Tuning a helical minibinder against a bS18 acetyltransferase

A surface rich in alanine and glycine poses an awkward chemical problem, because it offers a binder few side chains to grip. The site on this target, the [ribosomal protein bS18]-alanine N-acetyltransferase from Sphingomonadales, included a helix of that kind, flanked by loops and by strands bearing charged and aromatic residues. The structures and the effects on binding described here were all computed by a predictive model, and none was measured.

Target sequence: MTKEIEIVEADARDIEEVMTVMNLAFDPRNGEAWTAAQCAGALSLPGSVLFLARSGRRALGFALARSVADEAELLLIAVRPDSQRSGAGKTLVGKIVSSYASKAIKKIHLEVRTDNPALAFYGRLGFVQSGLRRNYYRRSDGQFTDAATLSLEIV

Starting binder, 67 residues: SREELRAYINFLKAIAEDMLEEAKSEEERELIRRILRFLDKAGDLSAEEFRRQYSRYWEEYRRFFPQ

Modelled complex:
Amino acid sequence: MTKEIEIVEADARDIEEVMTVMNLAFDPRNGEAWTAAQCAGALSLPGSVLFLARSGRRALGFALARSVADEAELLLIAVRPDSQRSGAGKTLVGKIVSSYASKAIKKIHLEVRTDNPALAFYGRLGFVQSGLRRNYYRRSDGQFTDAATLSLEIV
Amino acid sequence: SREELRAYINFLKAIAEDMLEEAKSEEERELIRRILRFLDKAGDLSAEEFRRQYSRYWEEYRRFFPQ
Repeated sequence: MTKEIEIVEADARDIEEVMTVMNLAFDPRNGEAWTAAQCAGALSLPGSVLFLARSGRRALGFALARSVADEAELLLIAVRPDSQRSGAGKTLVGKIVSSYASKAIKKIHLEVRTDNPALAFYGRLGFVQSGLRRNYYRRSDGQFTDAATLSLEIV
Repeated sequence: SREELRAYINFLKAIAEDMLEEAKSEEERELIRRILRFLDKAGDLSAEEFRRQYSRYWEEYRRFFPQ
């Protein structure tokens, strides 16, 4: 049996734990990490949910989503680099999907840069591309990259 | 309730003030100031109208988040 990954629903009081994972998973020096204020702002949205993945008392990852009507958006998901093979990301997405299925949400989508290595992870979870915006993001090196919309039907 | 909306607005104002302190451009600061002005006047809105208008501001502001 692998170590148990526990998913807990969290809120703004947990933002410091979220930021620990955020700053390990993304490079704040390149402007890749959200700030604590940005996380609090996203959590302030109606329909927002935050989940933390833990093994014991160690935070492995988090996911932030929100719902509007019968659809939801995965706003951000991160897993510590040293835990990315643990299944924490899959477990977080599974919890979000099961939570929204109980609320009659029919679809979850996300926006992602097409050069983001997470595309393979989302594909393995059943997300499919449903849209594309060319040259949507400006990279730190001055070049542009596309934004893909990925979607997952919730049955 | 009206009391819950007022508490929520005060919480959002605190967040927006932190964002203003962190902002890196005048464009971002001007948008946050518009959000703060909206929040100062929002106490009389219905909950549904508040959510609709605040969500629009958040979608504009989100463009400044890391991608």

The binder met the site with its first helix, its third helix and its C-terminal tail. Each trial was built on the running best and compared with it, beginning with the starting design.

The first trial, Arg51Ser, shortened a third-helix residue that lay against the target's Pro46. Affinity was expected to stay about the same, and the starting design was kept. Serine only grazed the proline, which suggested that this contact contributed little.

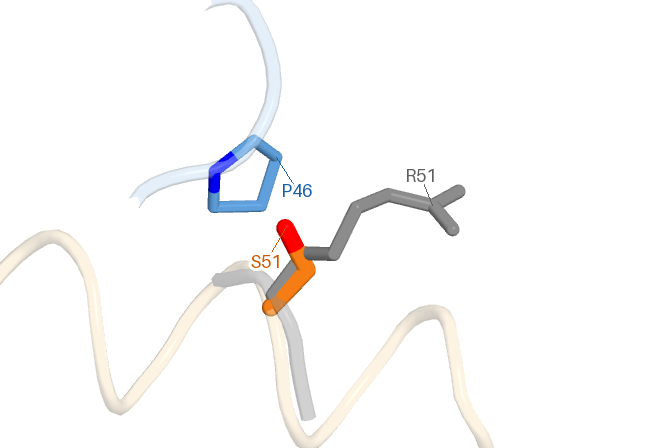
Arg51Ser beside target Pro46, with the old side chain in gray, the new one in orange and the target's residues in blue. These views use one predicted model apiece and draw its polar contacts as dashes; the text goes by what most predictions agree on, which may be fewer bonds.

Met19Lys put a charge on the first helix, where methionine had rested on the target's Ala37. The change was expected to hurt and was dropped. The binder could no longer be placed reliably, perhaps because an alanine methyl group offers nothing to compensate a charge brought up against it.

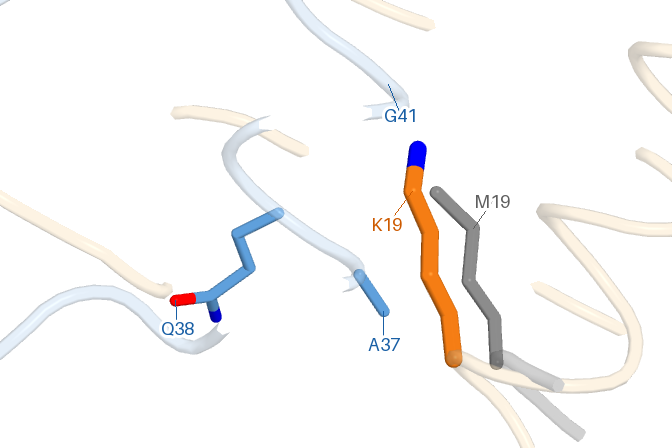
Met19Lys with target Ala37, Gln38 and Gly41.

One turn along, the binder's Glu22 packed against the target's Thr35 and hydrogen-bonded to it. Reversing the charge with Glu22Lys was expected to reduce affinity, so the glutamate stayed. The modelled complex was too uncertain to read, but lysine cannot accept a hydrogen bond as a carboxylate does.

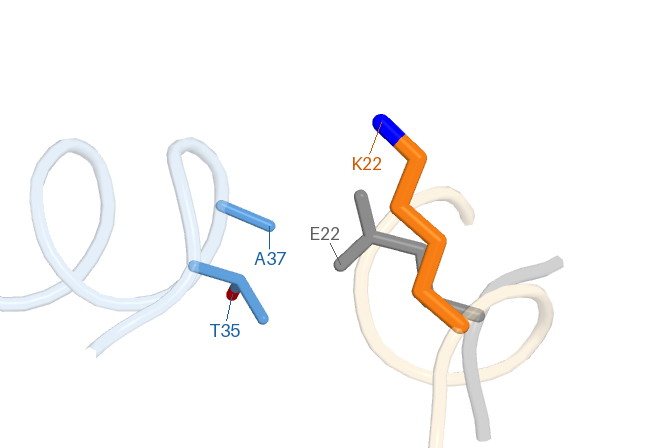
Glu22Lys with target Thr35 and Ala37.

In the binder's tail, Phe65 lay on the target's Trp34 and Gln38. Phe65Asn was expected to hurt badly and was discarded. No dependable binding mode emerged. A small polar amide was probably a poor cover for the greasy indole of tryptophan.

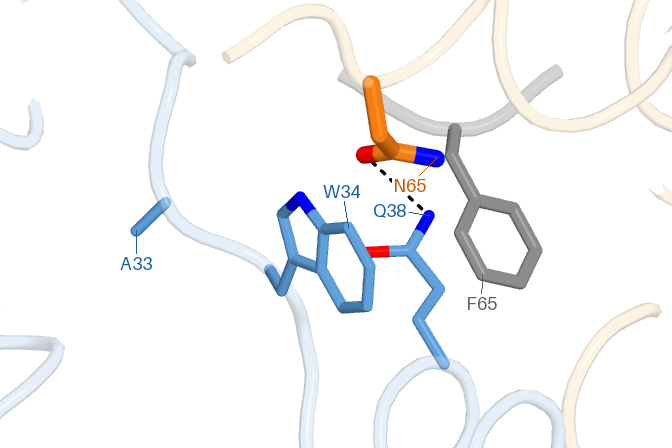
Phe65Asn with target Ala33, Trp34 and Gln38.

Trp58Phe trimmed a third-helix ring that sat on the target's Ala42, Leu45 and Leu75. No real shift in affinity was expected, and tryptophan was retained. Phenylalanine covered target Gly41, Ala42 and Leu45, so either ring seemed able to serve this nonpolar patch.

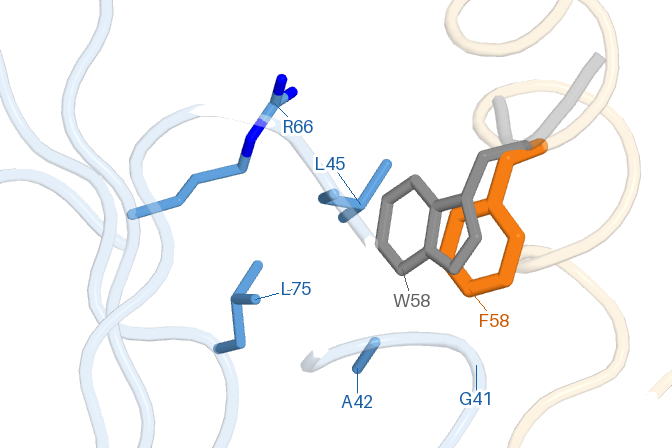
Trp58Phe with target Gly41, Ala42, Leu45, Arg66 and Leu75.

The next trial paired Tyr54Phe with Phe64Leu, both in the third helix. Tyr54 had hydrogen-bonded to the target's Ser44 and packed on its Leu45, while Phe64 only brushed its Gln38. Together the changes were expected to reduce affinity sharply, and neither was kept. The binder's position became uncertain. Loss of the tyrosine hydroxyl was a plausible cause, but the two effects could not be separated.

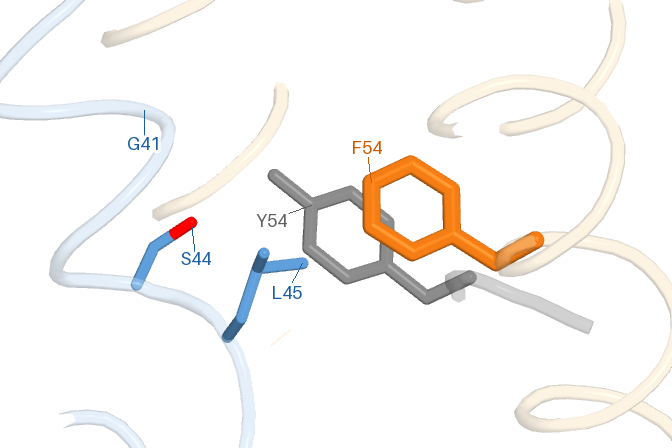
Tyr54Phe with target Gly41, Ser44 and Leu45.

Phe65Leu replaced the tail's ring, which lay on target Trp34 and Gln38, with a branched aliphatic group. This was expected to enhance affinity greatly, and the design became the running best. Leucine touched the same residues. Elsewhere, the binder's Tyr61 gained a hydrogen bond to target Gln38, and its Glu59 was no longer close to the like charge of target Glu73. Leucine may have kept the nonpolar cover that asparagine lacked while letting the binder settle better than the flat ring had.

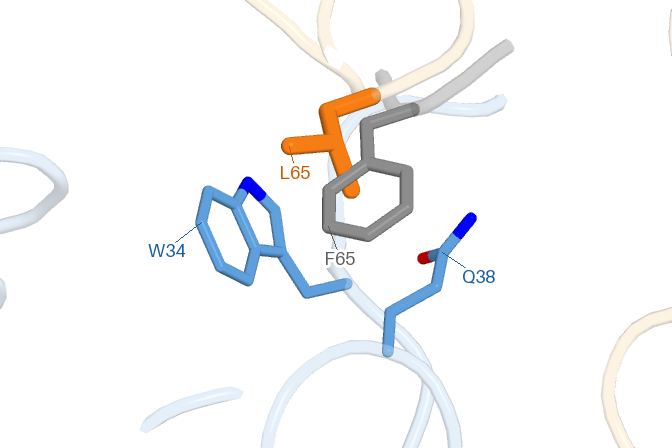
Phe65Leu with target Trp34 and Gln38.

Ile15Val and Pro66Ala were then tried together. In the first helix, Ile15 packed on the target's Ala40. In the tail, Pro66 lay along the target loop from Gly31 to Trp34, with a backbone hydrogen bond to Trp34. The pair was expected to hurt considerably and was set aside. Valine touched target Ala37 and Ala40, while alanine kept the backbone bond but packed only on target Glu32. Losing the proline's broad contact and rigidity looked the likelier cause, though this trial could not establish it.

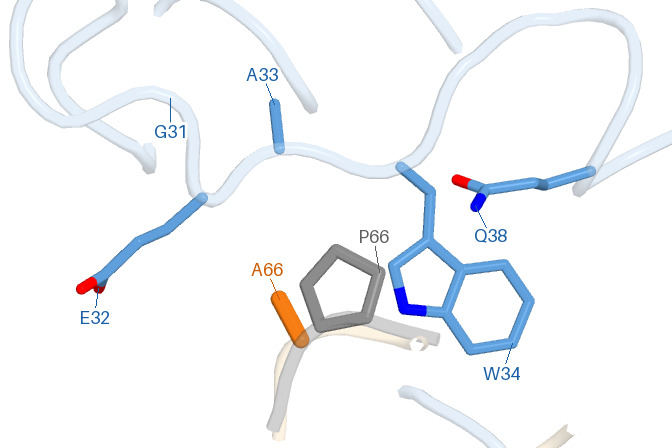
Pro66Ala with target Gly31, Glu32, Ala33, Trp34 and Gln38.

Leu12Phe came with Glu22Leu, both on the first helix. Leu12 by then made only glancing contact with the target's Ser44, and Glu22 still bonded to its Thr35. This combination was expected to reduce affinity markedly and was not adopted. Phenylalanine packed on Ser44, and leucine packed on Thr35 without a hydrogen bond. The binder's Tyr8 also lost its bond to the target's Ser44 backbone, and its Tyr54 came off target Leu45. Either crowding by the new ring or removal of the carboxylate could have been responsible.

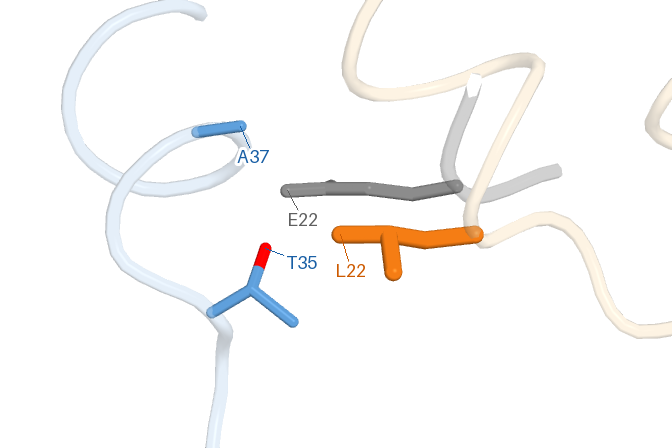
Glu22Leu with target Thr35 and Ala37.

Glu22Ala cut the partner of target Thr35 back to a methyl group. The change was expected to hurt, and the running best stood. Alanine made no lasting contact with the target, and new contacts from the binder's Tyr61 and Gln67 apparently did not make up for the loss.

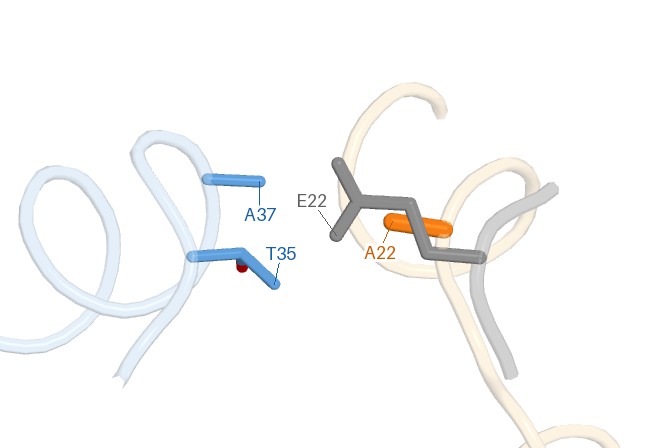
Glu22Ala with target Thr35 and Ala37.

Ile15Met placed a longer, unbranched side chain where isoleucine met the target's Ala40. It was expected to reduce affinity steeply and was rejected. With no trustworthy complex to inspect, I could only infer that methionine fitted the close approach between the helices less well than a compact, branched residue.

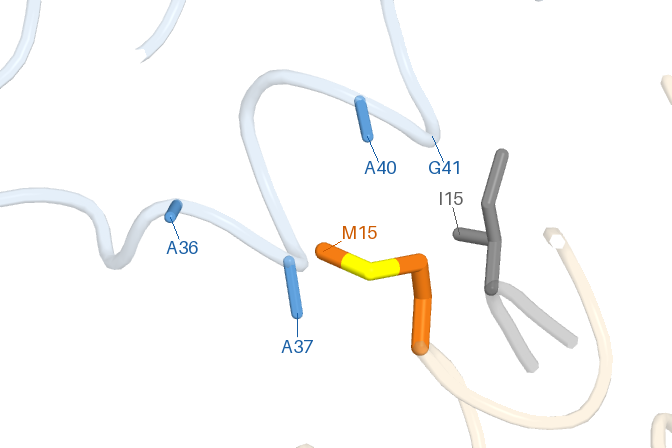
Ile15Met with target Ala36, Ala37, Ala40 and Gly41.

Tyr61Ser removed the third-helix ring whose hydroxyl bonded to the target's Gln38. It was expected neither to help nor to hurt appreciably, and tyrosine remained. Serine had no consistent contact with the target, while the binder's Met19 now packed on Gln38. The hydrogen bond seemed dispensable, and so was unlikely to explain the earlier gain from Leu65.

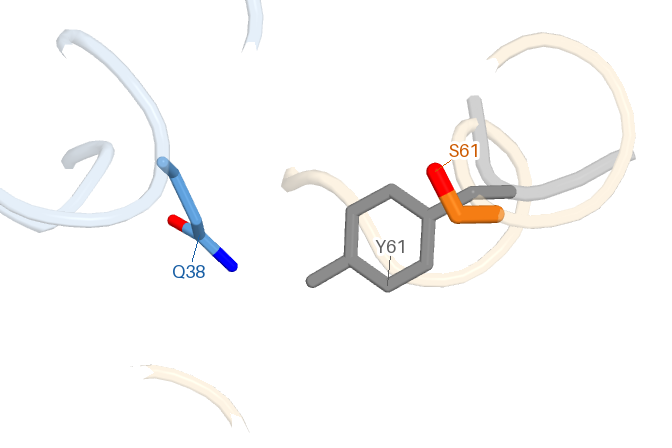
Tyr61Ser with target Gln38.

Glu22Gln swapped the carboxylate at target Thr35 for a neutral amide of similar size. This was expected to reduce affinity, and glutamate was kept. Glutamine preserved both the packing and the hydrogen bond, so the contacts alone did not explain the result. A charged acceptor may simply make the stronger bond, which would fit the results with lysine, leucine and alanine too.

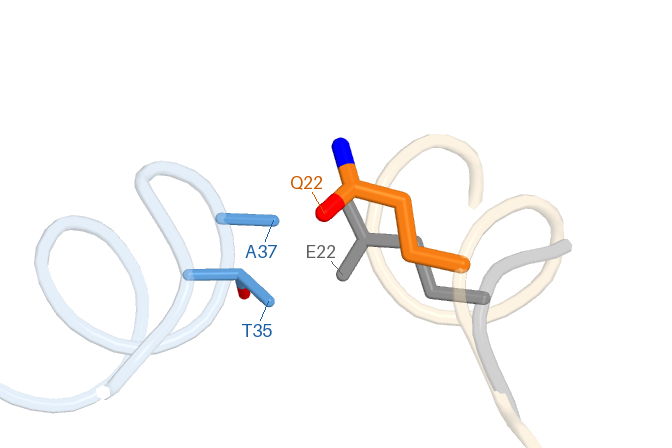
Glu22Gln with target Thr35 and Ala37.

Leu65Val shortened the tail residue lying on target Trp34 and Gln38. The change was expected to hurt, leaving leucine in place. Valine still touched both, but probably filled the space less completely. Taken with phenylalanine and asparagine, it suggested that this position needed both nonpolar character and a particular shape.

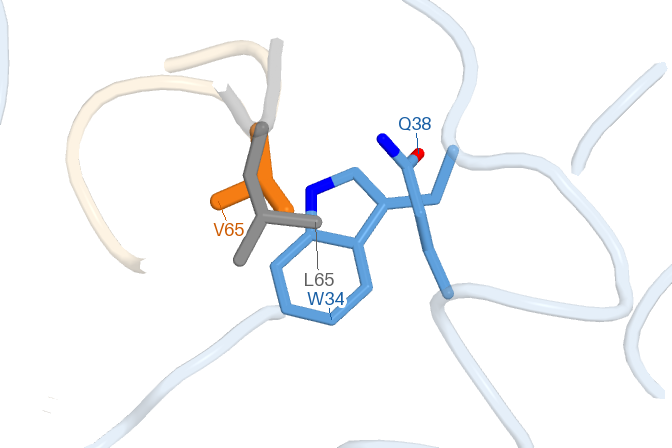
Leu65Val with target Trp34 and Gln38.

Phe11Tyr added a hydroxyl to a first-helix residue that had no persistent contact with the target. It was expected to help, and this design took over as the running best. Tyrosine just reached the target's Ala12 and Ala40, and the binder's Gln67 gained a backbone hydrogen bond to target Asn116. That bond had also appeared in poorer designs, so the contacts gave no clear explanation. A hydroxyl may have suited the partly exposed rim of the interface.

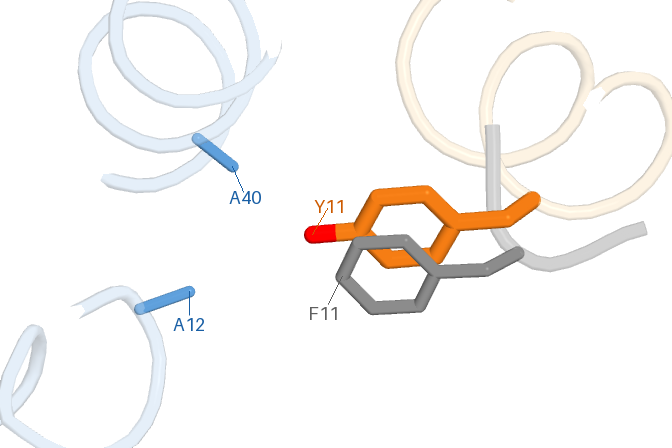
Phe11Tyr with target Ala12 and Ala40.

Trp58Phe was tried again on this background, where tryptophan covered the target's Gly41, Ala42 and Leu45. Affinity was expected to be essentially unchanged, and the running best was retained. Phenylalanine packed on target Ala42, Leu45 and Leu75, while the binder's Gln67 slipped off target Arg113. Once more the patch appeared to accept either aromatic ring.

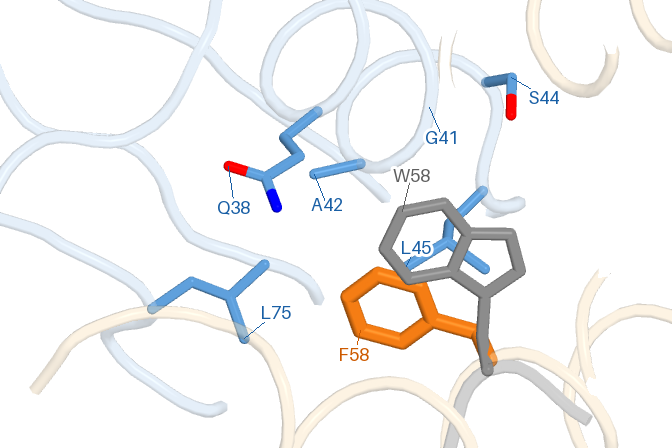
Trp58Phe with target Gln38, Gly41, Ala42, Ser44, Leu45 and Leu75.

Ile15Thr introduced a smaller, polar branched residue where isoleucine packed on target Ala40. The change was expected to hurt severely and was not carried forward. Threonine still touched Ala40, though the binder's Gln67 lost contact with target Arg113. The likely cost was a hydroxyl held against a nonpolar surface without a partner.

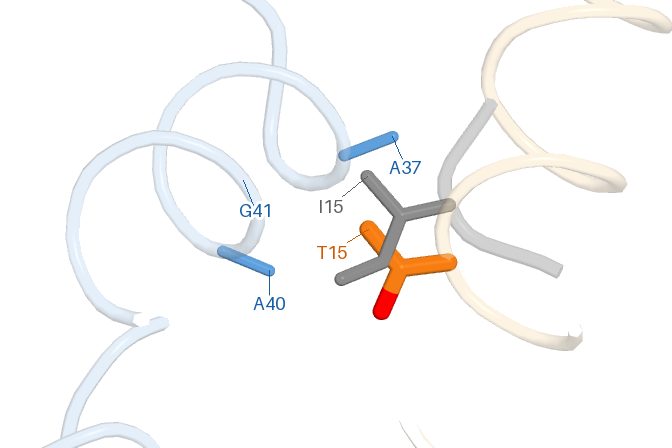
Ile15Thr with target Ala37, Ala40 and Gly41.

Phe50Ala and Arg62Lys were made together in the third helix. Phe50 had no stable contact with the target, whereas Arg62 formed a salt bridge with its Glu73. The pair was expected to enhance affinity, and both entered the running best. Ala50 stayed clear of the target and Lys62 kept the salt bridge. The binder's Ile15 gained packing on target Ala37, its Ser55 met target Pro46, and its Tyr54 moved its hydrogen bond from target Ser44 to the backbone of Gly41. This looked like a small reseating of the helices, which could not be credited to either change alone.

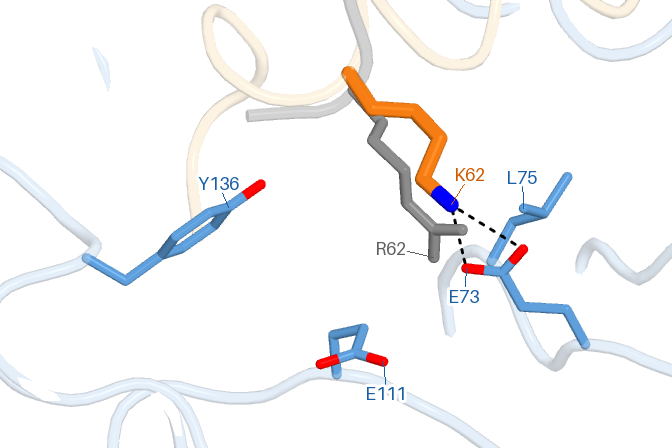
Arg62Lys with target Glu73, Leu75, Glu111 and Tyr136.

Ile15Val was then made by itself, with isoleucine now spanning the target's Ala37, Ala40 and Gly41. Little difference in affinity was expected, so isoleucine stayed. Valine kept both alanine contacts, and the binder's Leu12 packed on target Ser44. Since valine has nearly the shape of threonine, polarity was the probable fault in Ile15Thr. The result also pointed to Pro66Ala as the costly half of the earlier pair, although the background had changed since.

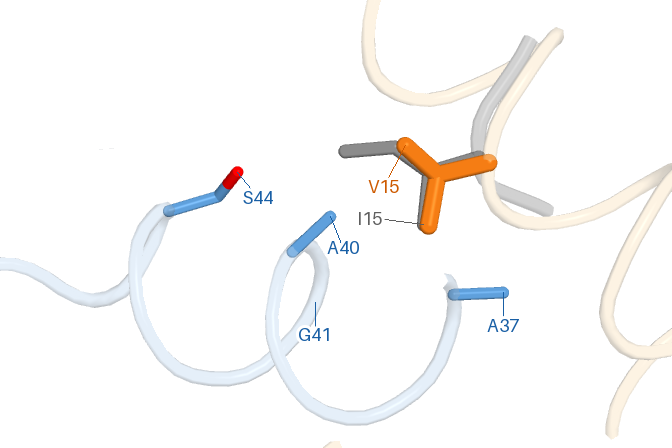
Ile15Val with target Ala37, Ala40, Gly41 and Ser44.

The best design overall carried Phe11Tyr, Phe50Ala, Arg62Lys and Phe65Leu. It had a confidently modelled interface and was expected to bind far better than the starting design.

Final binder: SREELRAYINYLKAIAEDMLEEAKSEEERELIRRILRFLDKAGDLSAEEARRQYSRYWEEYKRFLPQ

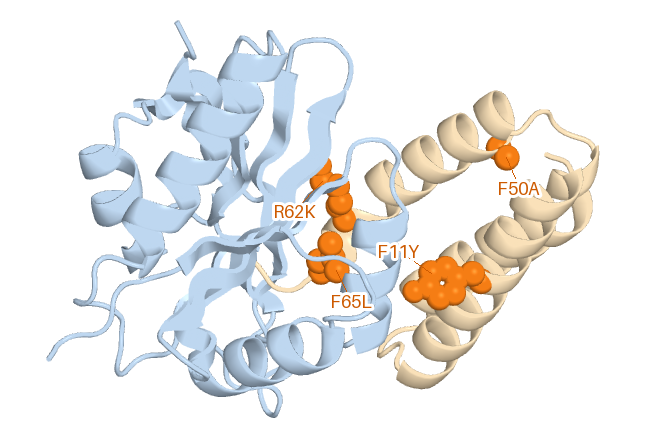
The whole final complex, with the target in pale blue, the binder in pale orange and the side chains that differ from the start as orange spheres.

For this target, the predictions favored close-fitting nonpolar residues along its alanine-rich helix, with polar anchors at either end. On the binder's first helix, that meant isoleucine or valine at 15, methionine rather than lysine at 19, glutamate at 22 facing target Thr35, and tyrosine over phenylalanine at 11. In the tail they favored leucine at 65 against target Trp34 and, less directly, proline at 66 along the adjoining loop. On the third helix, either tryptophan or phenylalanine served at 58, and positions 51 and 61 tolerated serine.

The best design also held the binder's Tyr8 and Tyr54 against the target backbone, and its Glu59 and Lys62 in salt bridges with target Arg66 and Glu73, although none of these was tested alone. What the predictions disfavored was a polar or long unbranched side chain at 15, any of the tested replacements for Glu22, and a polar, shorter or aromatic residue in place of Leu65.